Client: The target is the bacterial cold shock-like protein CspB: MQGPTEITFKDVTKTPELEDLINGKIAKLEKICPQMISCRVMVECPQKHPDTGNPHRVRIDVTVPPSQEIVAKQSASEGDMHTPLETVINNTFKAAEKQLKKLSEKEKGQVKIHPEQQVMGIVTKIFADEDYGFIRTVDTGDDVYFHKNSVLHDDYDRLNVGTGVRFVVHMGEKGPQASSVEIEYQPKPGNIA

My starting design is a 63-residue minibinder: SPEIKLSKKQVKRLRKIALEAYGGYSKKHWKEMIKDLQERVKKNKAFASYYRVMISVLKKLLQ

Backbone model:
Amino acid sequence: MQGPTEITFKDVTKTPELEDLINGKIAKLEKICPQMISCRVMVECPQKHPDTGNPHRVRIDVTVPPSQEIVAKQSASEGDMHTPLETVINNTFKAAEKQLKKLSEKEKGQVKIHPEQQVMGIVTKIFADEDYGFIRTVDTGDDVYFHKNSVLHDDYDRLNVGTGVRFVVHMGEKGPQASSVEIEYQPKPGNIA
Amino acid sequence: SPEIKLSKKQVKRLRKIALEAYGGYSKKHWKEMIKDLQERVKKNKAFASYYRVMISVLKKLLQ
Repeated sequence: MQGPTEITFKDVTKTPELEDLINGKIAKLEKICPQMISCRVMVECPQKHPDTGNPHRVRIDVTVPPSQEIVAKQSASEGDMHTPLETVINNTFKAAEKQLKKLSEKEKGQVKIHPEQQVMGIVTKIFADEDYGFIRTVDTGDDVYFHKNSVLHDDYDRLNVGTGVRFVVHMGEKGPQASSVEIEYQPKPGNIA
Repeated sequence: SPEIKLSKKQVKRLRKIALEAYGGYSKKHWKEMIKDLQERVKKNKAFASYYRVMISVLKKLLQ
């Protein structure tokens, strides 16, 4: 995962057990969608009724290249105030997993980049042993970070300093990050042999 | 697809970036890159402006 993982509890007591459960579920999502940029989990209890139960809500926001977000939400209905929090968590992650699998299937089926604003740049650094690099963008002249998993067509190993690319920029926690990186021009001999 | 136009500021930046990226290549490789980019101008109209800027930088490096 290229960006932040955030877990927020609102009006719910945070426990190590809940954090471990949620982190385990996030790791499962990462296995399904290694290219995800960020994952945010909100766990809340918006109406506290000690005598009748506590209706929980869980929301998961996942950002996926090229510029897609999935949102999964589950809540106990008004008539089912006794649904355990762990059950709501599990169901929300199941919904997120299902949506991510659908996105993955679309990408395998030849996804054309939608009319999102693309930028052009040239690769300036490659850290092949660490699965990342930097692109200097024509728009700002700044270096923009990218991870191997943000490179389309499994083309990371074809990238060298000097490769011309198109990509989409997202604002991450550490600043701008590139996604949907696609080779536009590949100079030789920038590649090995 | 219509040609993507680069602003004067973008051209200046691309020239600087290309010079930094390609300035360490050999003269043989600059010549090969120019040939390939000239063909790309013909084949890929949308990015012709991008390729022309890179060709300009490479030709200057050969001088």

Where does it sit?

Consultant: Across several target strands and adjoining loops, where M120, I122, V138 and Y185 offer hydrophobic surface among the charges of R136, R166 and E184. Residues numbered above 100 are the target's, and the rest are the binder's. All structures and binding outcomes here are predictions, untested by experiment.

Client: What do R13→E, Y25→F, D36→S and F47→E do together?

Consultant: R13 touches target D139 and T140, F47 lies against M120, R166 and E184, and Y25 and D36 only graze the target. The variant is a far poorer predicted binder, with no reliable placement. One plausible cause is that both new glutamates face acidic target residues.

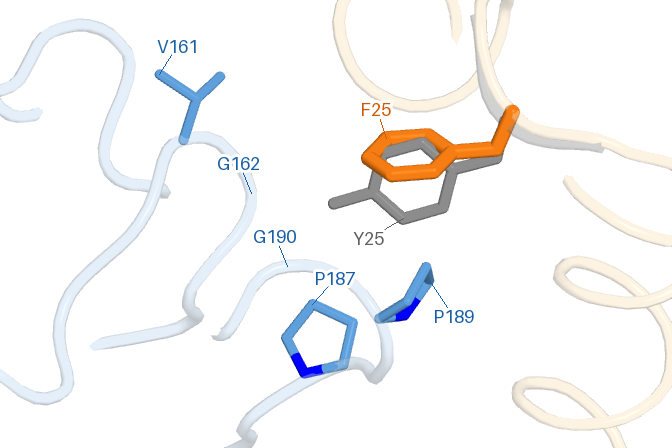
Y25→F is overlaid on the starting pose, with the old side chain gray, the new one orange, and target residues including V161, G162 and P187 blue. Dashes in these pictures mark polar contacts in a single prediction; only those that persist from model to model count as bonds in the text.

Client: How about E20→L with Y22→R?

Consultant: In helix 1, E20 forms a salt bridge with target R136, while Y22 covers I122 and hydrogen-bonds to the G162 backbone. Predicted affinity decreases sharply, and the pose becomes uncertain. Leucine cannot keep the bridge, and arginine may suit I122 poorly.

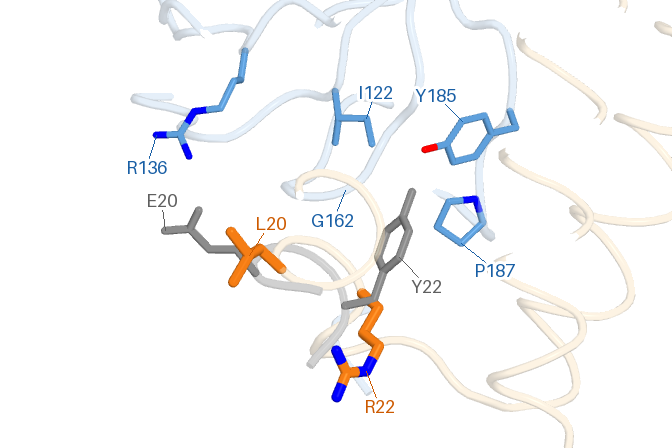
Y22→R and E20→L are shown with target I122, R136 and G162.

Client: And M33→Y with F47→Y?

Consultant: M33, in helix 2, rests on target Y185 and P187, and loop residue F47 on M120, R166 and E184. This variant is predicted to bind worse. Y47 adds a hydrogen bond to R166, and Y33 one to the K188 backbone. But position 33 leaves Y185 and binder Y22 leaves I122, so lost packing may outweigh the new bonds.

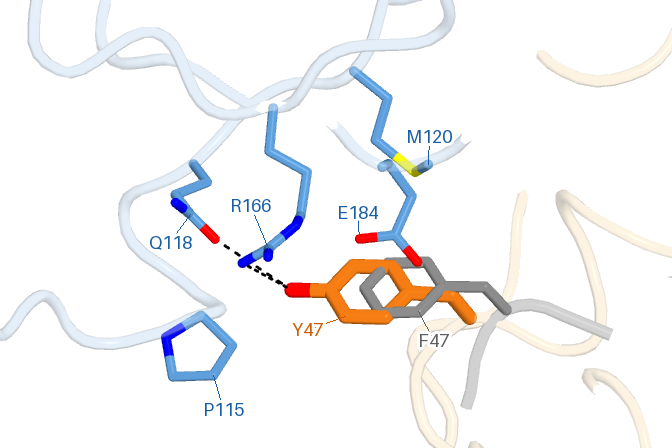
F47→Y appears beside target M120, R166 and E184.

Client: What about H29→Y and Y50→K?

Consultant: H29 skims target K188 and P189, while Y50, in helix 3, lies on M120 and hydrogen-bonds to the G121 backbone. The result is a much poorer predicted binder without a dependable pose. Putting a charge against hydrophobic M120 seems the likelier culprit.

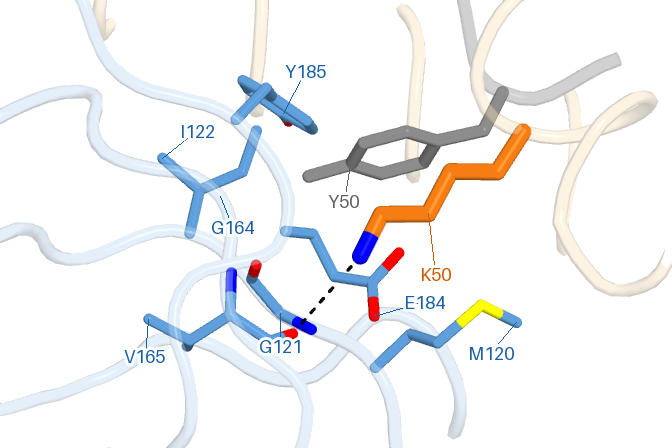
Y50→K is shown among target M120, G121, I122 and G164.

Client: Suppose Y25→V, H29→F, F47→D and Y50→K come together?

Consultant: Y25 and H29 are peripheral, whereas F47 and Y50 both cover target M120. Predicted affinity decreases greatly, leaving no trustworthy contacts to inspect. Replacing both rings on M120 with charges probably strips away hydrophobic burial.

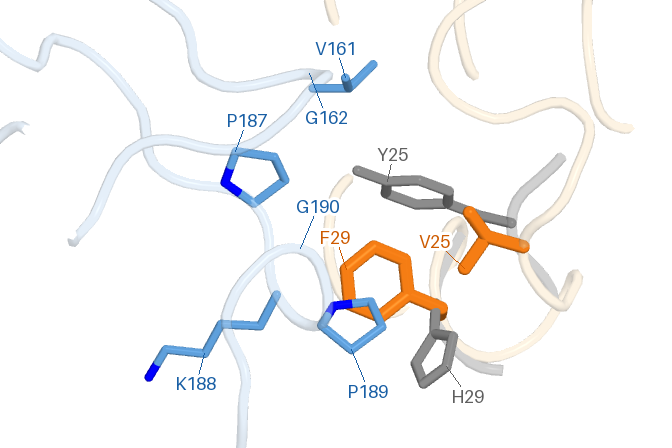
H29→F and Y25→V are overlaid on the starting pose near target V161, P187 and K188.

Client: What does Y22→H do alone?

Consultant: Y22 contacts target I122 and G162. Predicted affinity is about unchanged, so the starting design remains the baseline. Histidine keeps the G162 backbone hydrogen bond but gives up I122, while contacts elsewhere come and go. A smaller ring that can still hydrogen-bond apparently suffices.

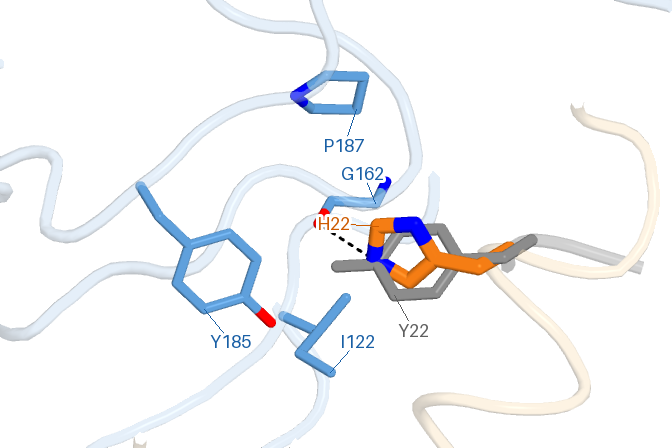
Y22→H is drawn with target I122 and G162.

Client: And Y50→F?

Consultant: Y50 has its ring on target M120 and a hydrogen bond to G121. This variant is a better predicted binder and becomes the baseline. F50 keeps M120 without the bond, suggesting that the hydroxyl does not repay the cost of taking it out of water.

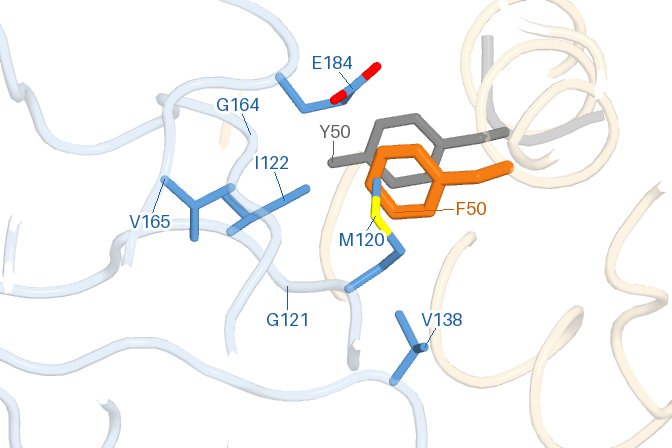
Y50→F appears with target M120, G121 and G164.

Client: What happens with S1→F, L14→G, I17→D and F47→P?

Consultant: S1 barely reaches the target, but L14 touches V138, I17 spans I122, R136 and V138, and F47 meets P115, M120 and R166. The variant is predicted to bind far worse and cannot be placed with confidence. It likely loses hydrophobic anchors, and glycine may also loosen helix 1.

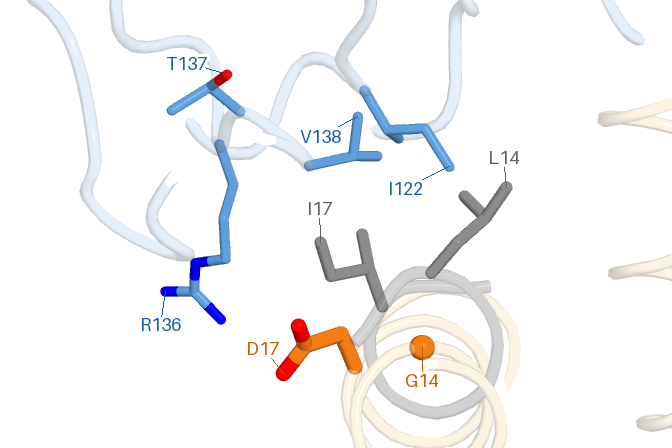
I17→D and L14→G are overlaid on the baseline pose by target I122, R136 and V138.

Client: How does Y51→F fare?

Consultant: Y51, in helix 3, leans on target E184 and hydrogen-bonds to it. Predicted affinity increases, and the substitution joins the baseline. F51 still touches E184, and binder I4 gains contact with M120. Again the ring seems more useful than its hydroxyl, though the contacts do not fully explain the gain.

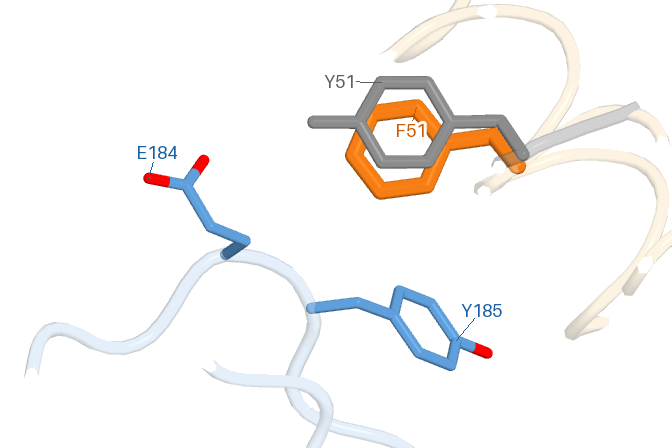
Y51→F is shown beside target E184 and Y185.

Client: What about A18→F, E20→D, M33→L and L37→F?

Consultant: A18 brushes target I122, E20 pairs with R136, and M33 and L37 press on Y185. This is a far poorer predicted binder, with no credible pose. The added rings may crowd the interface, and the shorter aspartate may struggle to reach R136.

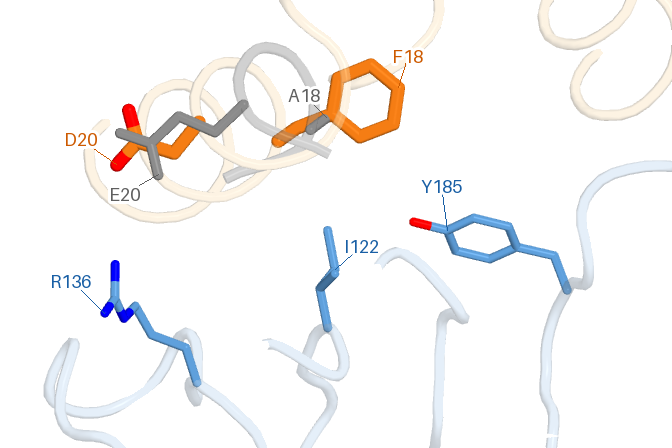
A18→F and E20→D are drawn near target I122 and R136.

Client: And E32→Q with M in place of the loop phenylalanine, F47→M?

Consultant: E32, in helix 2, grazes target K188, and F47 lies across M120, R166 and E184. The pair is predicted to bind better, so both enter the baseline. Q32 settles against K188, M47 retains the ring's partners, and binder F50 gains G164. Flexible, nonpolar methionine may fit this patch well, but either substitution could be responsible.

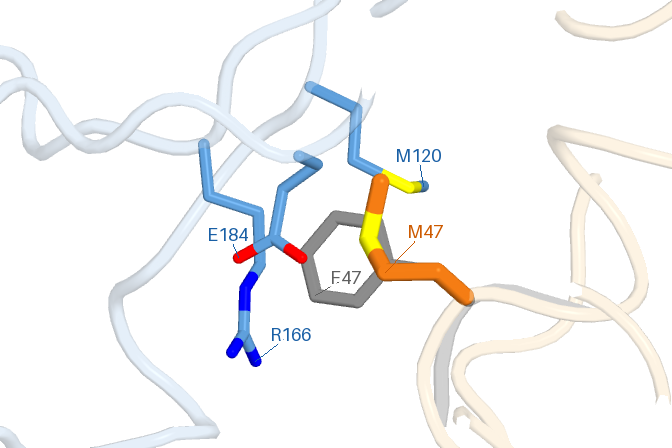
F47→M appears with target M120, R166 and E184.

Client: What comes of K5→P, R13→N, D36→E and A46→E?

Consultant: K5 has no lasting target contact, R13 hydrogen-bonds to the V138 and D139 backbone, and D36 and A46 just reach Y185 and R166, respectively. Predicted affinity increases, and all four carry forward. N13 keeps the V138 bond, E36 hydrogen-bonds to Y185 and touches K188, and E46 forms a salt bridge with R166. P5 stays off the interface. The glutamates' reach plausibly helps, although neither is tested alone.

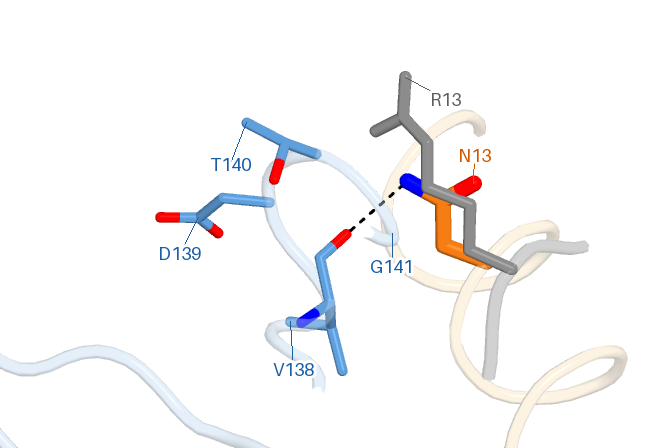
R13→N is shown along target V138, D139 and T140.

Client: How about N13→Y, L14→I, Q32→M and E46→R?

Consultant: N13 and L14 sit on target V138, Q32 now only brushes K188, and E46 pairs with R166. The variant is predicted to bind much worse. Y13 spreads along V138 to G141 and I14 keeps V138, but M32 makes no steady contact and R46 sits close to R166. Turning attraction into repulsion probably contributes.

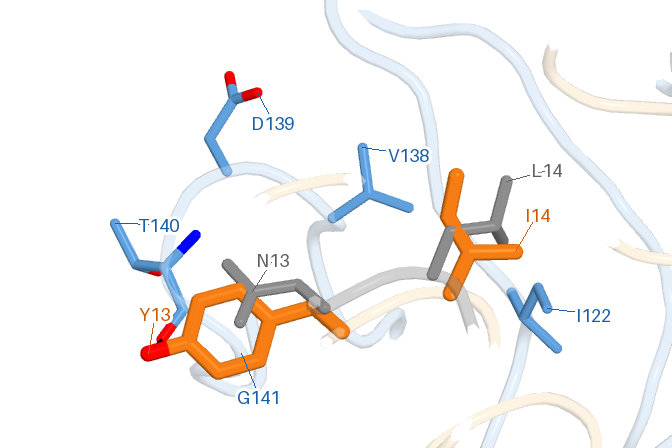
N13→Y and L14→I appear by target V138, D139, T140 and G141.

Client: And K9→R, R40→P, N44→M and M47→S?

Consultant: K9 skims target V138 and D139, R40 and N44 both bond to E184, and M47 covers M120, R166 and E184. Predicted affinity decreases steeply. R9 hydrogen-bonds to the D139 backbone and S47 to E184, but positions 40 and 44 disengage and 47 loses its packing. Those losses likely dominate, and proline may distort helix 2.

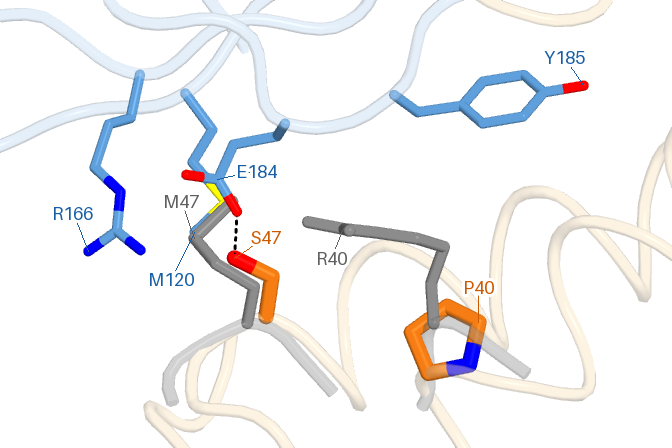
M47→S and R40→P are drawn with target M120, R166, E184 and Y185.

Client: What does H29→Y do alone?

Consultant: H29, in helix 2, now touches target N191. Predicted affinity holds roughly steady, and the baseline keeps histidine. Y29 only grazes P189 and I192. This edge position seems tolerant, which points toward Y50→K as the trouble in their earlier pairing.

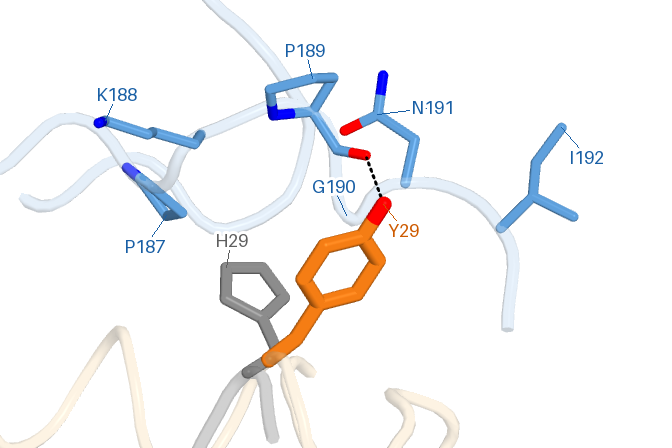
H29→Y is shown near target P189, N191 and I192.

Client: Which design is best overall?

Consultant: The one carrying K5→P, R13→N, E32→Q, D36→E, A46→E, F47→M, Y50→F and Y51→F, a far better predicted binder than the start: SPEIPLSKKQVKNLRKIALEAYGGYSKKHWKQMIKELQERVKKNKEMASFFRVMISVLKKLLQ

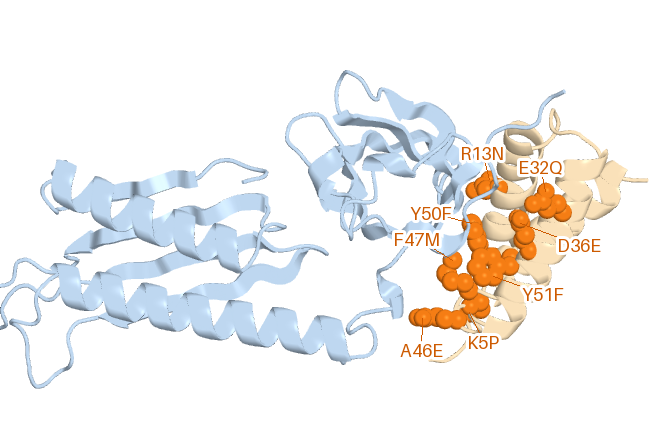
The final complex has the target in pale blue and the binder in pale orange, with orange spheres marking side chains changed from the start.

Client: So what does this target want from a binder?

Consultant: The predictions favor nonpolar cover for target M120 from binder M47 and F50, with phenylalanine preferred over tyrosine at both 50 and 51. They also favor keeping hydrophobic L14 and I17 around V138 and I122, and M33 and L37 on Y185, though that evidence comes from combined substitutions. Position 22 accepts either tyrosine or histidine bonding to G162.

Around that packing, the favored design matches the target's polar groups: binder E20 with R136, E46 with R166, E36 with Y185, and R40 and N44 with E184. The predictions argue against charges at 47 or 50, a positive residue facing R166, glycine or proline within the contacting helices, and trading hydrophobic packing for extra hydrogen bonds.